# Shaping a minibinder against a glycine cleavage system H protein

The target is the H protein of the glycine cleavage system from a Chloroflexota bacterium. The binding site centers on an exposed strand and the loop leading into it, bordered by a surface with several acidic side chains.

Target sequence: MPNNPTDLKYSESHEWVKLDGGEATLGVTAYAVEHLGDMVYAEFPNPGTILNAGDVAGTLESVKAAADLFTPVGGTVIAKNDAVEGDPALLNRDPYGAWLLKLTLSDPSQLDKLMDAVTYDAYEASQ

Starting binder, 63 residues: DDDDEDLFAYLEFDDDEDGNTSTLRARRRDGSIETYPGVTPEEREEVFREYREYRRERRRRRQ

Predicted structure:
Amino acid sequence: MPNNPTDLKYSESHEWVKLDGGEATLGVTAYAVEHLGDMVYAEFPNPGTILNAGDVAGTLESVKAAADLFTPVGGTVIAKNDAVEGDPALLNRDPYGAWLLKLTLSDPSQLDKLMDAVTYDAYEASQ
Amino acid sequence: DDDDEDLFAYLEFDDDEDGNTSTLRARRRDGSIETYPGVTPEEREEVFREYREYRRERRRRRQ
């Protein structure tokens, strides 16, 4: 049984994507959060921002690290999670519940390039 | 947007064995890593401040 949720897709830079109709929800994995440490800052683009796959989609900072958030899929931002920007420690408590952005997808086939949970578990272990 | 290639996509500070400084590991988007030992707490705060300012400037140009 995979350690990471099976209803998500995963990137090599440790973002997860959940598809719901034509909408994608973006977050970061528990592995990413554990390696960043205690989260203290998060900043995401405003709704209406257009992103291409691979674009920087925000910034996350912990007590010891700062990392760009990348979007694995292209689309238009329809929501950012203000609760996470206001309390980044939510990521430490529940990385799979603490979503970061919601996008309308420009090209759903981009999800085909992402890892499923079994593949991501193996990738994570090799890191 | 070439500006993404000129700055680091990931920064991490690991405490040095002396307990006073840290070592910065910085990864660019192309995967290259630069390492800076002996970073003081004050320098670490400056690096985080500069990184945030860079990100805000990039966001402003995109919006």

The structures, and every effect on binding described here, come from a prediction model's assessment of the interface and are not measurements.

At the start, binder residues 9 to 13 form a strand that pairs with the target's Lys64, Ala66 and Asp68 through backbone hydrogen bonds. An arginine-rich binder helix lies alongside, reaching the target's Tyr41, Glu43, Glu61 and Asp68. Each candidate carries replacements in the binder and is compared with the template, the best design so far.

## Arg55→Ser

What happens when a helix arginine becomes a small polar residue? Arg55→Ser is a predicted gain. Arginine forms a salt bridge with the target's Asp68, whereas serine hydrogen-bonds to the target's Thr59, and binder Arg59 now reaches target Gly58. A short side chain may let the helix settle more comfortably. Ser55 enters the template.

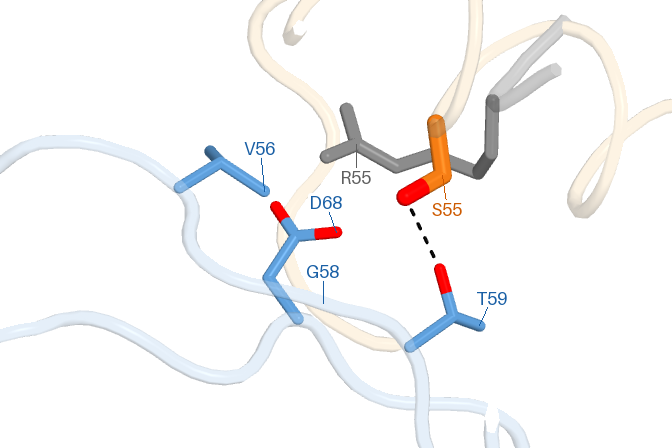
Arg55→Ser near target Val56, Gly58, Thr59 and Asp68, with the old side chain gray, the new one orange and the target's residues blue. Here and below, any dashes link polar atoms that lie close in one sampled model; a bond that most other predictions lack is treated as absent in the text.

## Arg62→Ala

Does the arginine at the helix end matter? Arg62→Ala is predicted to be tolerated, with essentially no change. Arginine only grazes the target's Asp55 and alanine makes no lasting contact, so there seems little to lose. The template keeps Arg62.

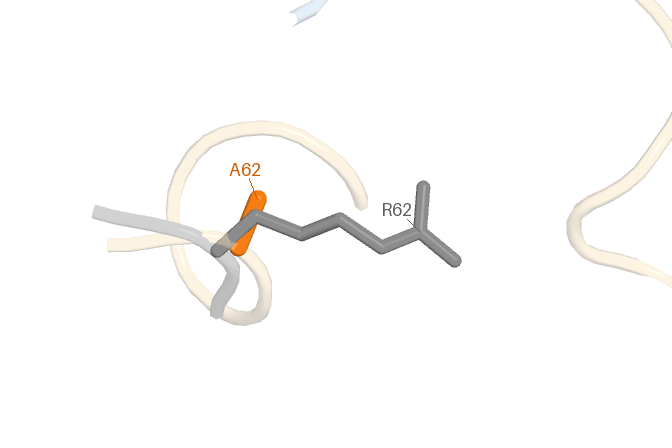
Arg62→Ala, with no target residue near enough to draw.

## Glu12→Lys

How does a charge reversal on the strand fare? Glu12→Lys is inferior by the score. Lysine still lies against the target's Lys64 and Ala65, but the salt bridge to Lys64 gives way to neighboring positive charges. The lost attraction and added repulsion probably explain the result, and Glu12 stays.

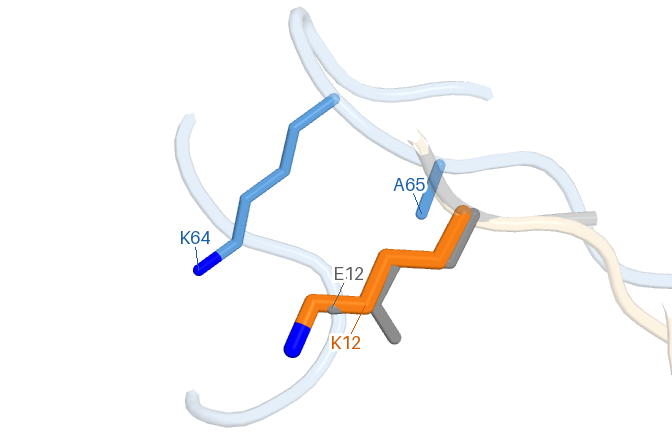
Glu12→Lys beside target Lys64 and Ala65.

## Glu12→Met + Arg44→Ile

Can hydrophobic residues stand in for these charged ones? The pair is a large predicted loss and is dropped. Met12 touches the target's Ala65 but cannot form the salt bridge to Lys64. Ile44 loses the hydrogen bond that arginine donates to the backbone of target Val63. Either missing link could be responsible.

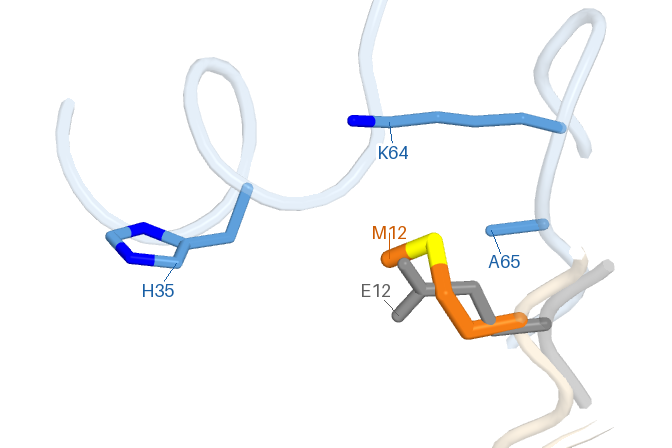
Glu12→Met with target His35, Lys64 and Ala65.

## Phe13→Tyr + Arg29→Phe

What follows from adding a hydroxyl on the strand and a ring in a loop? This candidate comes out far behind in the prediction, and the model cannot place it reliably. In the template, which stands, Phe13 pairs with the backbone of target Lys64, while Arg29 bonds to the backbone of target Gly54 and rests against Phe70. Without a dependable structure, the replacements cannot be told apart.

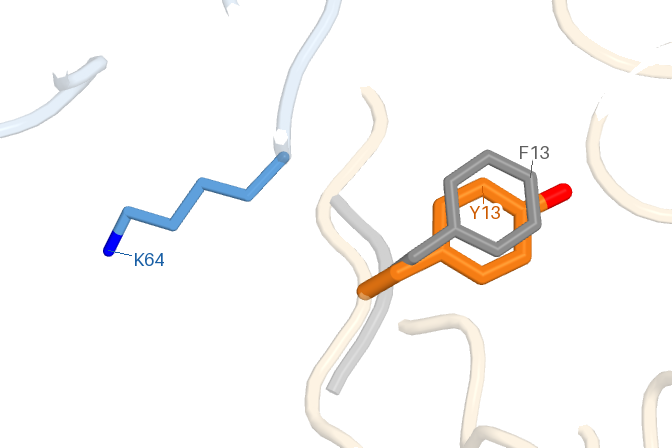
Phe13→Tyr near target Lys64.

## Phe13→Gln + Arg56→Phe

What if the strand loses a ring and the helix gains one? The combination is computed to be highly unfavorable, with no trustworthy binding arrangement, and is discarded. Phenylalanine cannot reproduce Arg56's hydrogen bond to target Tyr41 or its salt bridge to Glu43. That is a plausible cost, though Gln13 may contribute too.

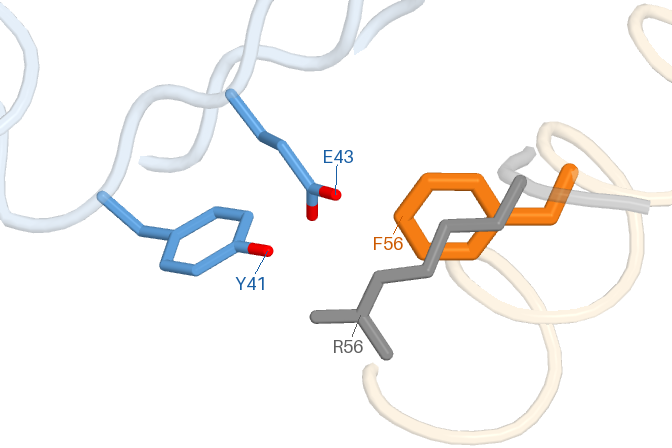
Arg56→Phe with target Tyr41 and Glu43.

## Leu11→Phe + Phe48→Ser

Can aromatic bulk move from the helix to the strand? The move is predicted to be severely damaging, and the binder's position becomes uncertain. The template's Leu11 pairs with the backbone of target Ala66, and its Phe48 covers target Glu61, Ala65 and Ala66. Serine may leave a hollow there, or the new ring may crowd the strand. Neither is kept.

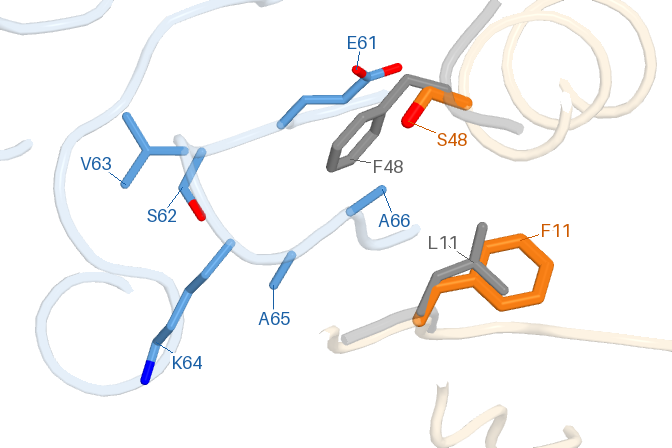
Phe48→Ser + Leu11→Phe along target residues Glu61 to Ala66.

## Phe8→Lys + Arg52→Val

What comes of adding a positive charge before the strand and removing one from the helix? This pair is far inferior by the score, yields no convincing complex and is set aside. Phe8 only brushes the target's Asp68, whereas Arg52 lies against target Tyr41 and forms a salt bridge with Glu61. Losing Arg52 is the more obvious suspect, but that remains an inference.

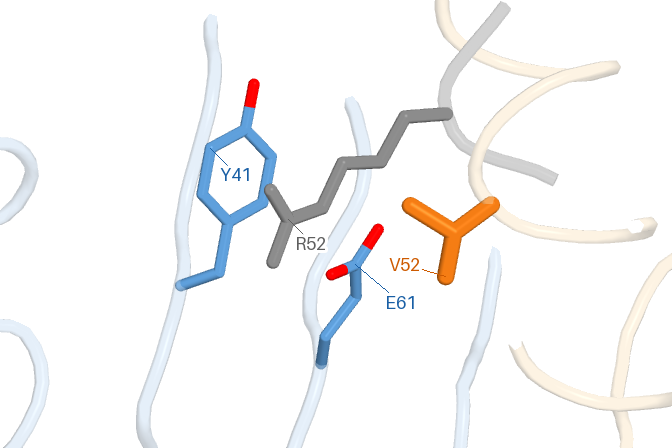
Arg52→Val near target Tyr41 and Glu61.

## Phe13→Trp

Is there room for a larger ring at the strand's end? Phe13→Trp alone brings a large predicted loss and leaves the binding geometry unresolved. Phe13 bonds to target Lys64 through its backbone, which tryptophan could also do, so the contacts do not explain this. Since the tyrosine and glutamine candidates also fall far behind, phenylalanine may help hold the strand in place. It stays.

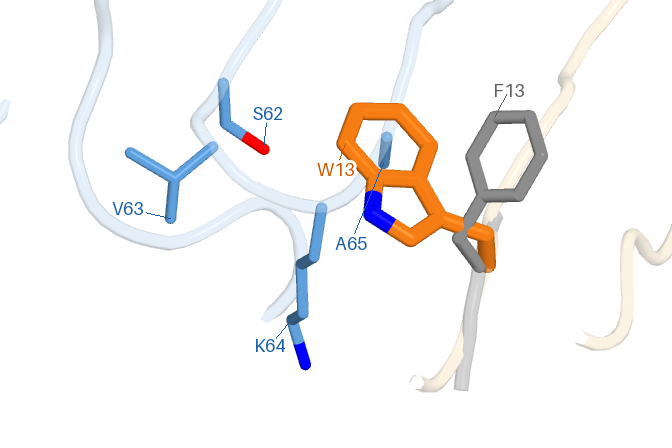
Phe13→Trp beside target Ser62, Val63, Lys64 and Ala65.

## Tyr10→Met

Does position 10 need a ring? Tyr10→Met comes out about level in the prediction. Tyrosine touches the target's Leu36, Ala65 and Ala67, while methionine keeps only Ala67, and binder Glu12 sits less snugly against target Lys64. The wider coverage apparently adds little. The template retains Tyr10.

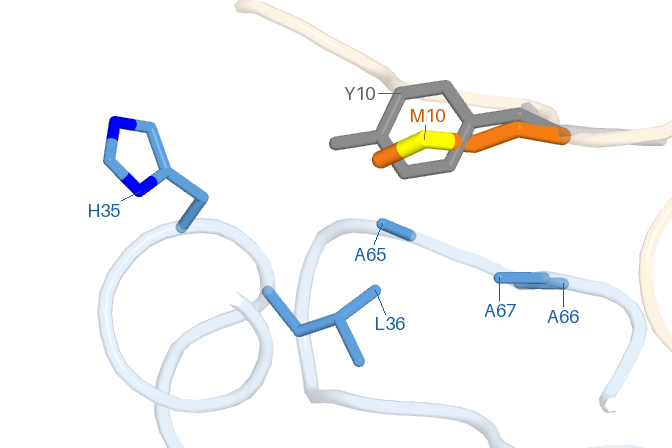
Tyr10→Met with target His35, Leu36 and Ala65 to Ala67.

## Phe48→Trp + Ser55→Thr

How does enlarging two helix residues play out? The result is computed to be unfavorable, so the template stands. Trp48 touches the same target residues as phenylalanine, but Thr55 lacks serine's hydrogen bond to target Thr59. Binder Arg29 also lets go of target Gly54 and Phe70. Extra bulk at either position may shift the binder.

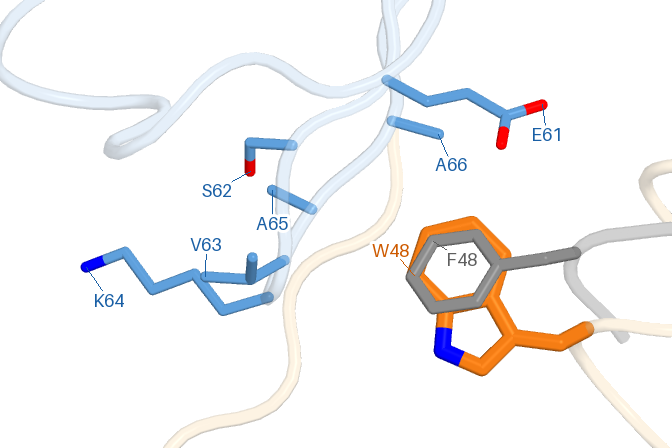
Phe48→Trp over target residues Glu61 to Ala66.

## Glu12→Asp + Arg29→Ser

Will shorter polar side chains serve? The pair is a predicted loss and is not adopted. Asp12 keeps the negative charge yet loses the salt bridge to target Lys64, suggesting that reach matters as well. Ser29 gives up arginine's contacts with target Gly54 and Phe70, so the cost cannot be assigned to aspartate alone.

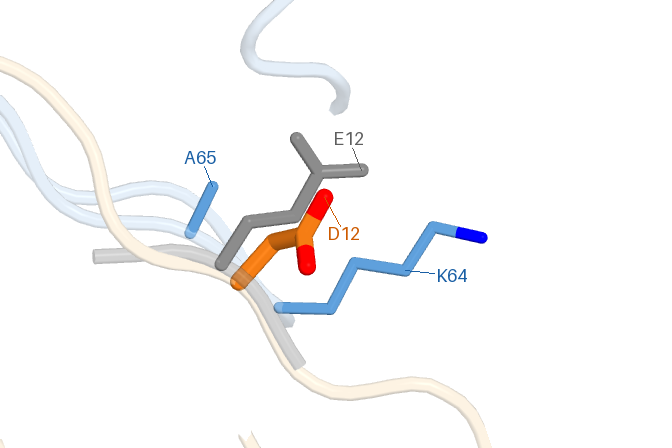
Glu12→Asp beside target Lys64 and Ala65.

## Ala9→Ile

What does a branched side chain do at the strand's beginning? Ala9→Ile is predicted to be advantageous. It preserves the backbone bond to target Asp68 and the contact with Phe70, and now leans against Asp68 too. Isoleucine suits strands and offers more nonpolar surface, which may outweigh binder Arg29's lost bond to target Gly54. Ile9 joins the template.

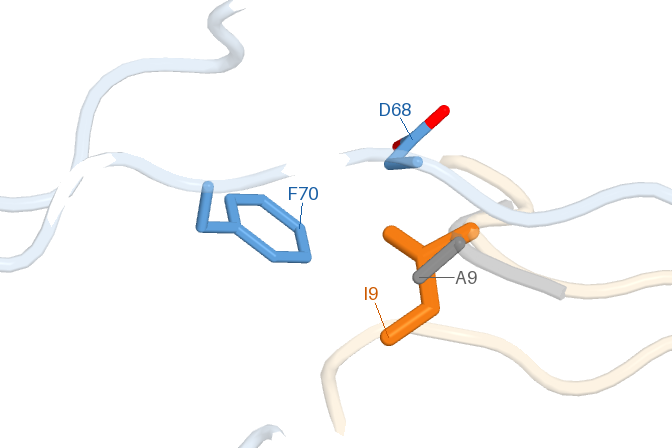
Ala9→Ile with target Asp68 and Phe70.

## Tyr10→Met + Leu11→Ile

How does methionine fare with an isoleucine next door? This candidate is superior by the score. Met10 touches target Ala67 but gives up Ala65. Ile11 keeps the backbone bond to target Ala66 and adds close contact with it, while binder Tyr51 gains target Ala67. Methionine alone was neutral on the earlier template, which points toward Ile11, although the two may cooperate. Both are carried forward.

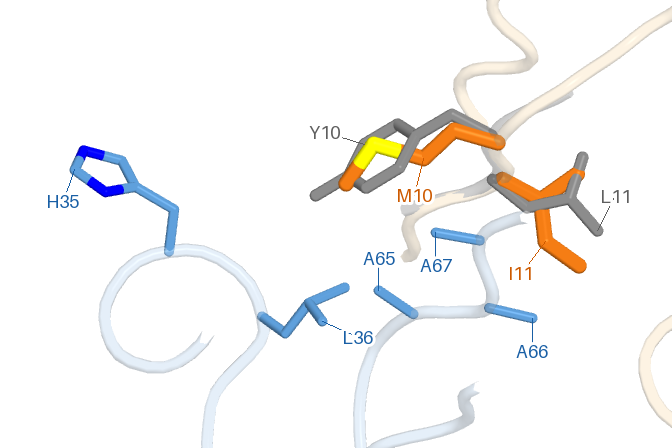
Tyr10→Met + Leu11→Ile with target His35, Leu36 and Ala65 to Ala67.

## Phe48→Trp + Arg59→Phe

What do bigger aromatic surfaces on the helix achieve? They come out far behind in the prediction and are rejected. Trp48 loses contact with the target's Ala65 and Ala66. Phe59 spreads over target Glu43, Phe44, Pro45, Val56 and Gly58, but forfeits arginine's salt bridge to Glu43 and hydrogen bond to Thr59. The new nonpolar contacts apparently cannot make up for the combined losses.

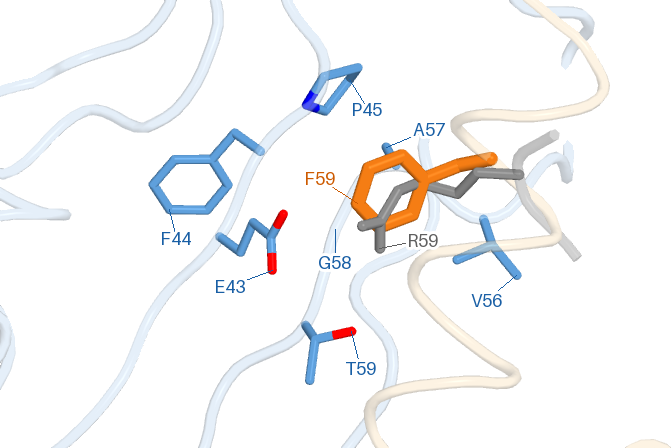
Arg59→Phe among target Glu43, Phe44, Pro45 and Val56 to Thr59.

## Met10→Asn + Ile11→Gly

Can the middle of the strand do without hydrophobic side chains? The pair is predicted to be very damaging, and no reliable complex emerges. Met10 and Ile11 cover the target's Ala67 and Ala66, respectively. Asparagine is polar and glycine makes the backbone flexible, so both the packing and the strand itself may suffer. The template is unchanged.

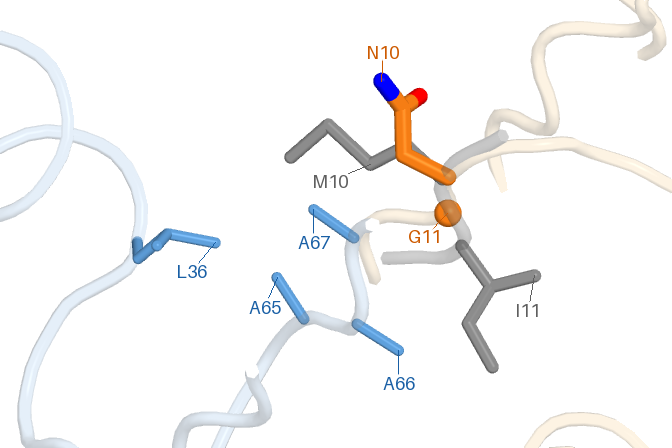
Ile11→Gly + Met10→Asn near target Leu36 and Ala65 to Ala67.

## Tyr51→Glu + Arg52→Glu

How does the site respond to an acidic helix face? This is a large predicted loss. Tyr51's contacts with target Thr59, Ala66 and Ala67 and its hydrogen bond to Asp68 give way to a negative charge near Asp68. Glu52 confronts target Glu61, formerly a salt-bridge partner, and binder Arg56 loses target Tyr41 and Glu43. Repulsion is the likely cause, and neither replacement is kept.

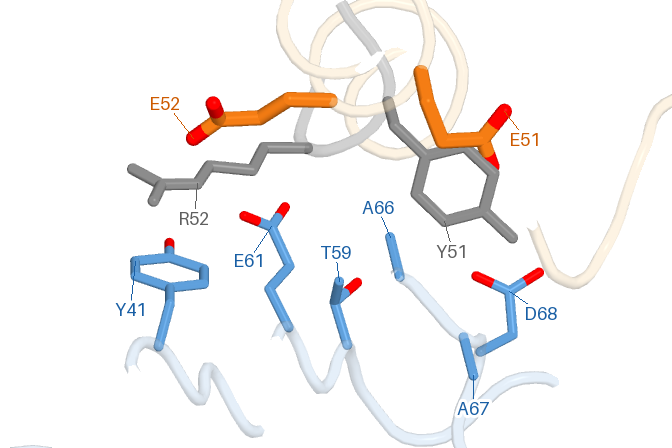
Tyr51→Glu + Arg52→Glu with target Tyr41, Thr59, Glu61, Ala66, Ala67 and Asp68.

## Leu7→Ser + Tyr51→Phe

What results from a polar loop residue and a ring without its hydroxyl? The combination is computed to be favorable. Phe51 still covers target Thr59, Ala66 and Ala67. Tyrosine's hydrogen bond to target Asp68 disappears, but binder Ser55 now supplies one. Binder Arg58 gains target Val56, while Arg59 trades target Gly58 and Thr59 for Pro45. Neither residue at position 7 makes steady contact, though an indirect effect remains possible. Both replacements enter the template.

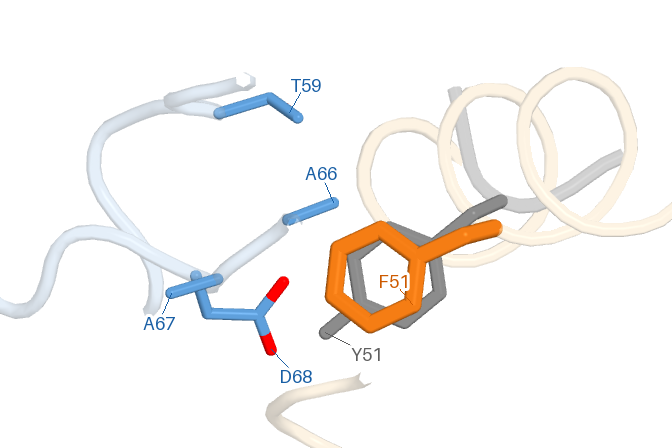
Tyr51→Phe with target Thr59, Ala66, Ala67 and Asp68.

## The resulting design

The best design carries Leu7→Ser + Ala9→Ile + Tyr10→Met + Leu11→Ile + Tyr51→Phe + Arg55→Ser. It comes out far ahead of the start in the prediction, with a confidently modelled interface.

Final sequence: DDDDEDSFIMIEFDDDEDGNTSTLRARRRDGSIETYPGVTPEEREEVFREFREYSRERRRRRQ

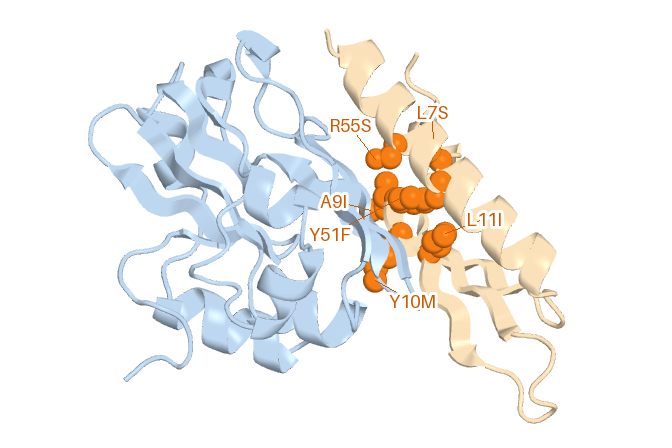
The whole final complex, with the target pale blue, the binder pale orange and side chains that differ from the start as orange spheres.

## What this target wants from a binder

The predictions favor a strand whose positions 9, 11 and 13 pair with the backbone of target Asp68, Ala66 and Lys64. Isoleucine suits binder positions 9 and 11, position 10 accepts methionine or tyrosine, and position 13 does best as phenylalanine. Glutamate at 12 has the charge and reach to meet target Lys64.

On the helix, they favor phenylalanine at 48 and 51 over the target's alanine-rich strand, and a small serine at 55 bonding to target Thr59 and Asp68. The best design keeps Arg52 opposite target Glu61, Arg56 and Arg59 opposite Glu43, and Arg44 at the Val63 backbone. Support for most of these helix choices comes from paired replacements, so their individual weights are uncertain.

The predictions argue against lysine at 12 and tryptophan at 13. Combined replacements also warn against tryptophan at 48, a strand stripped of hydrophobic side chains, nonpolar substitutes for those arginines, and acidic residues facing the target's Glu61 and Asp68.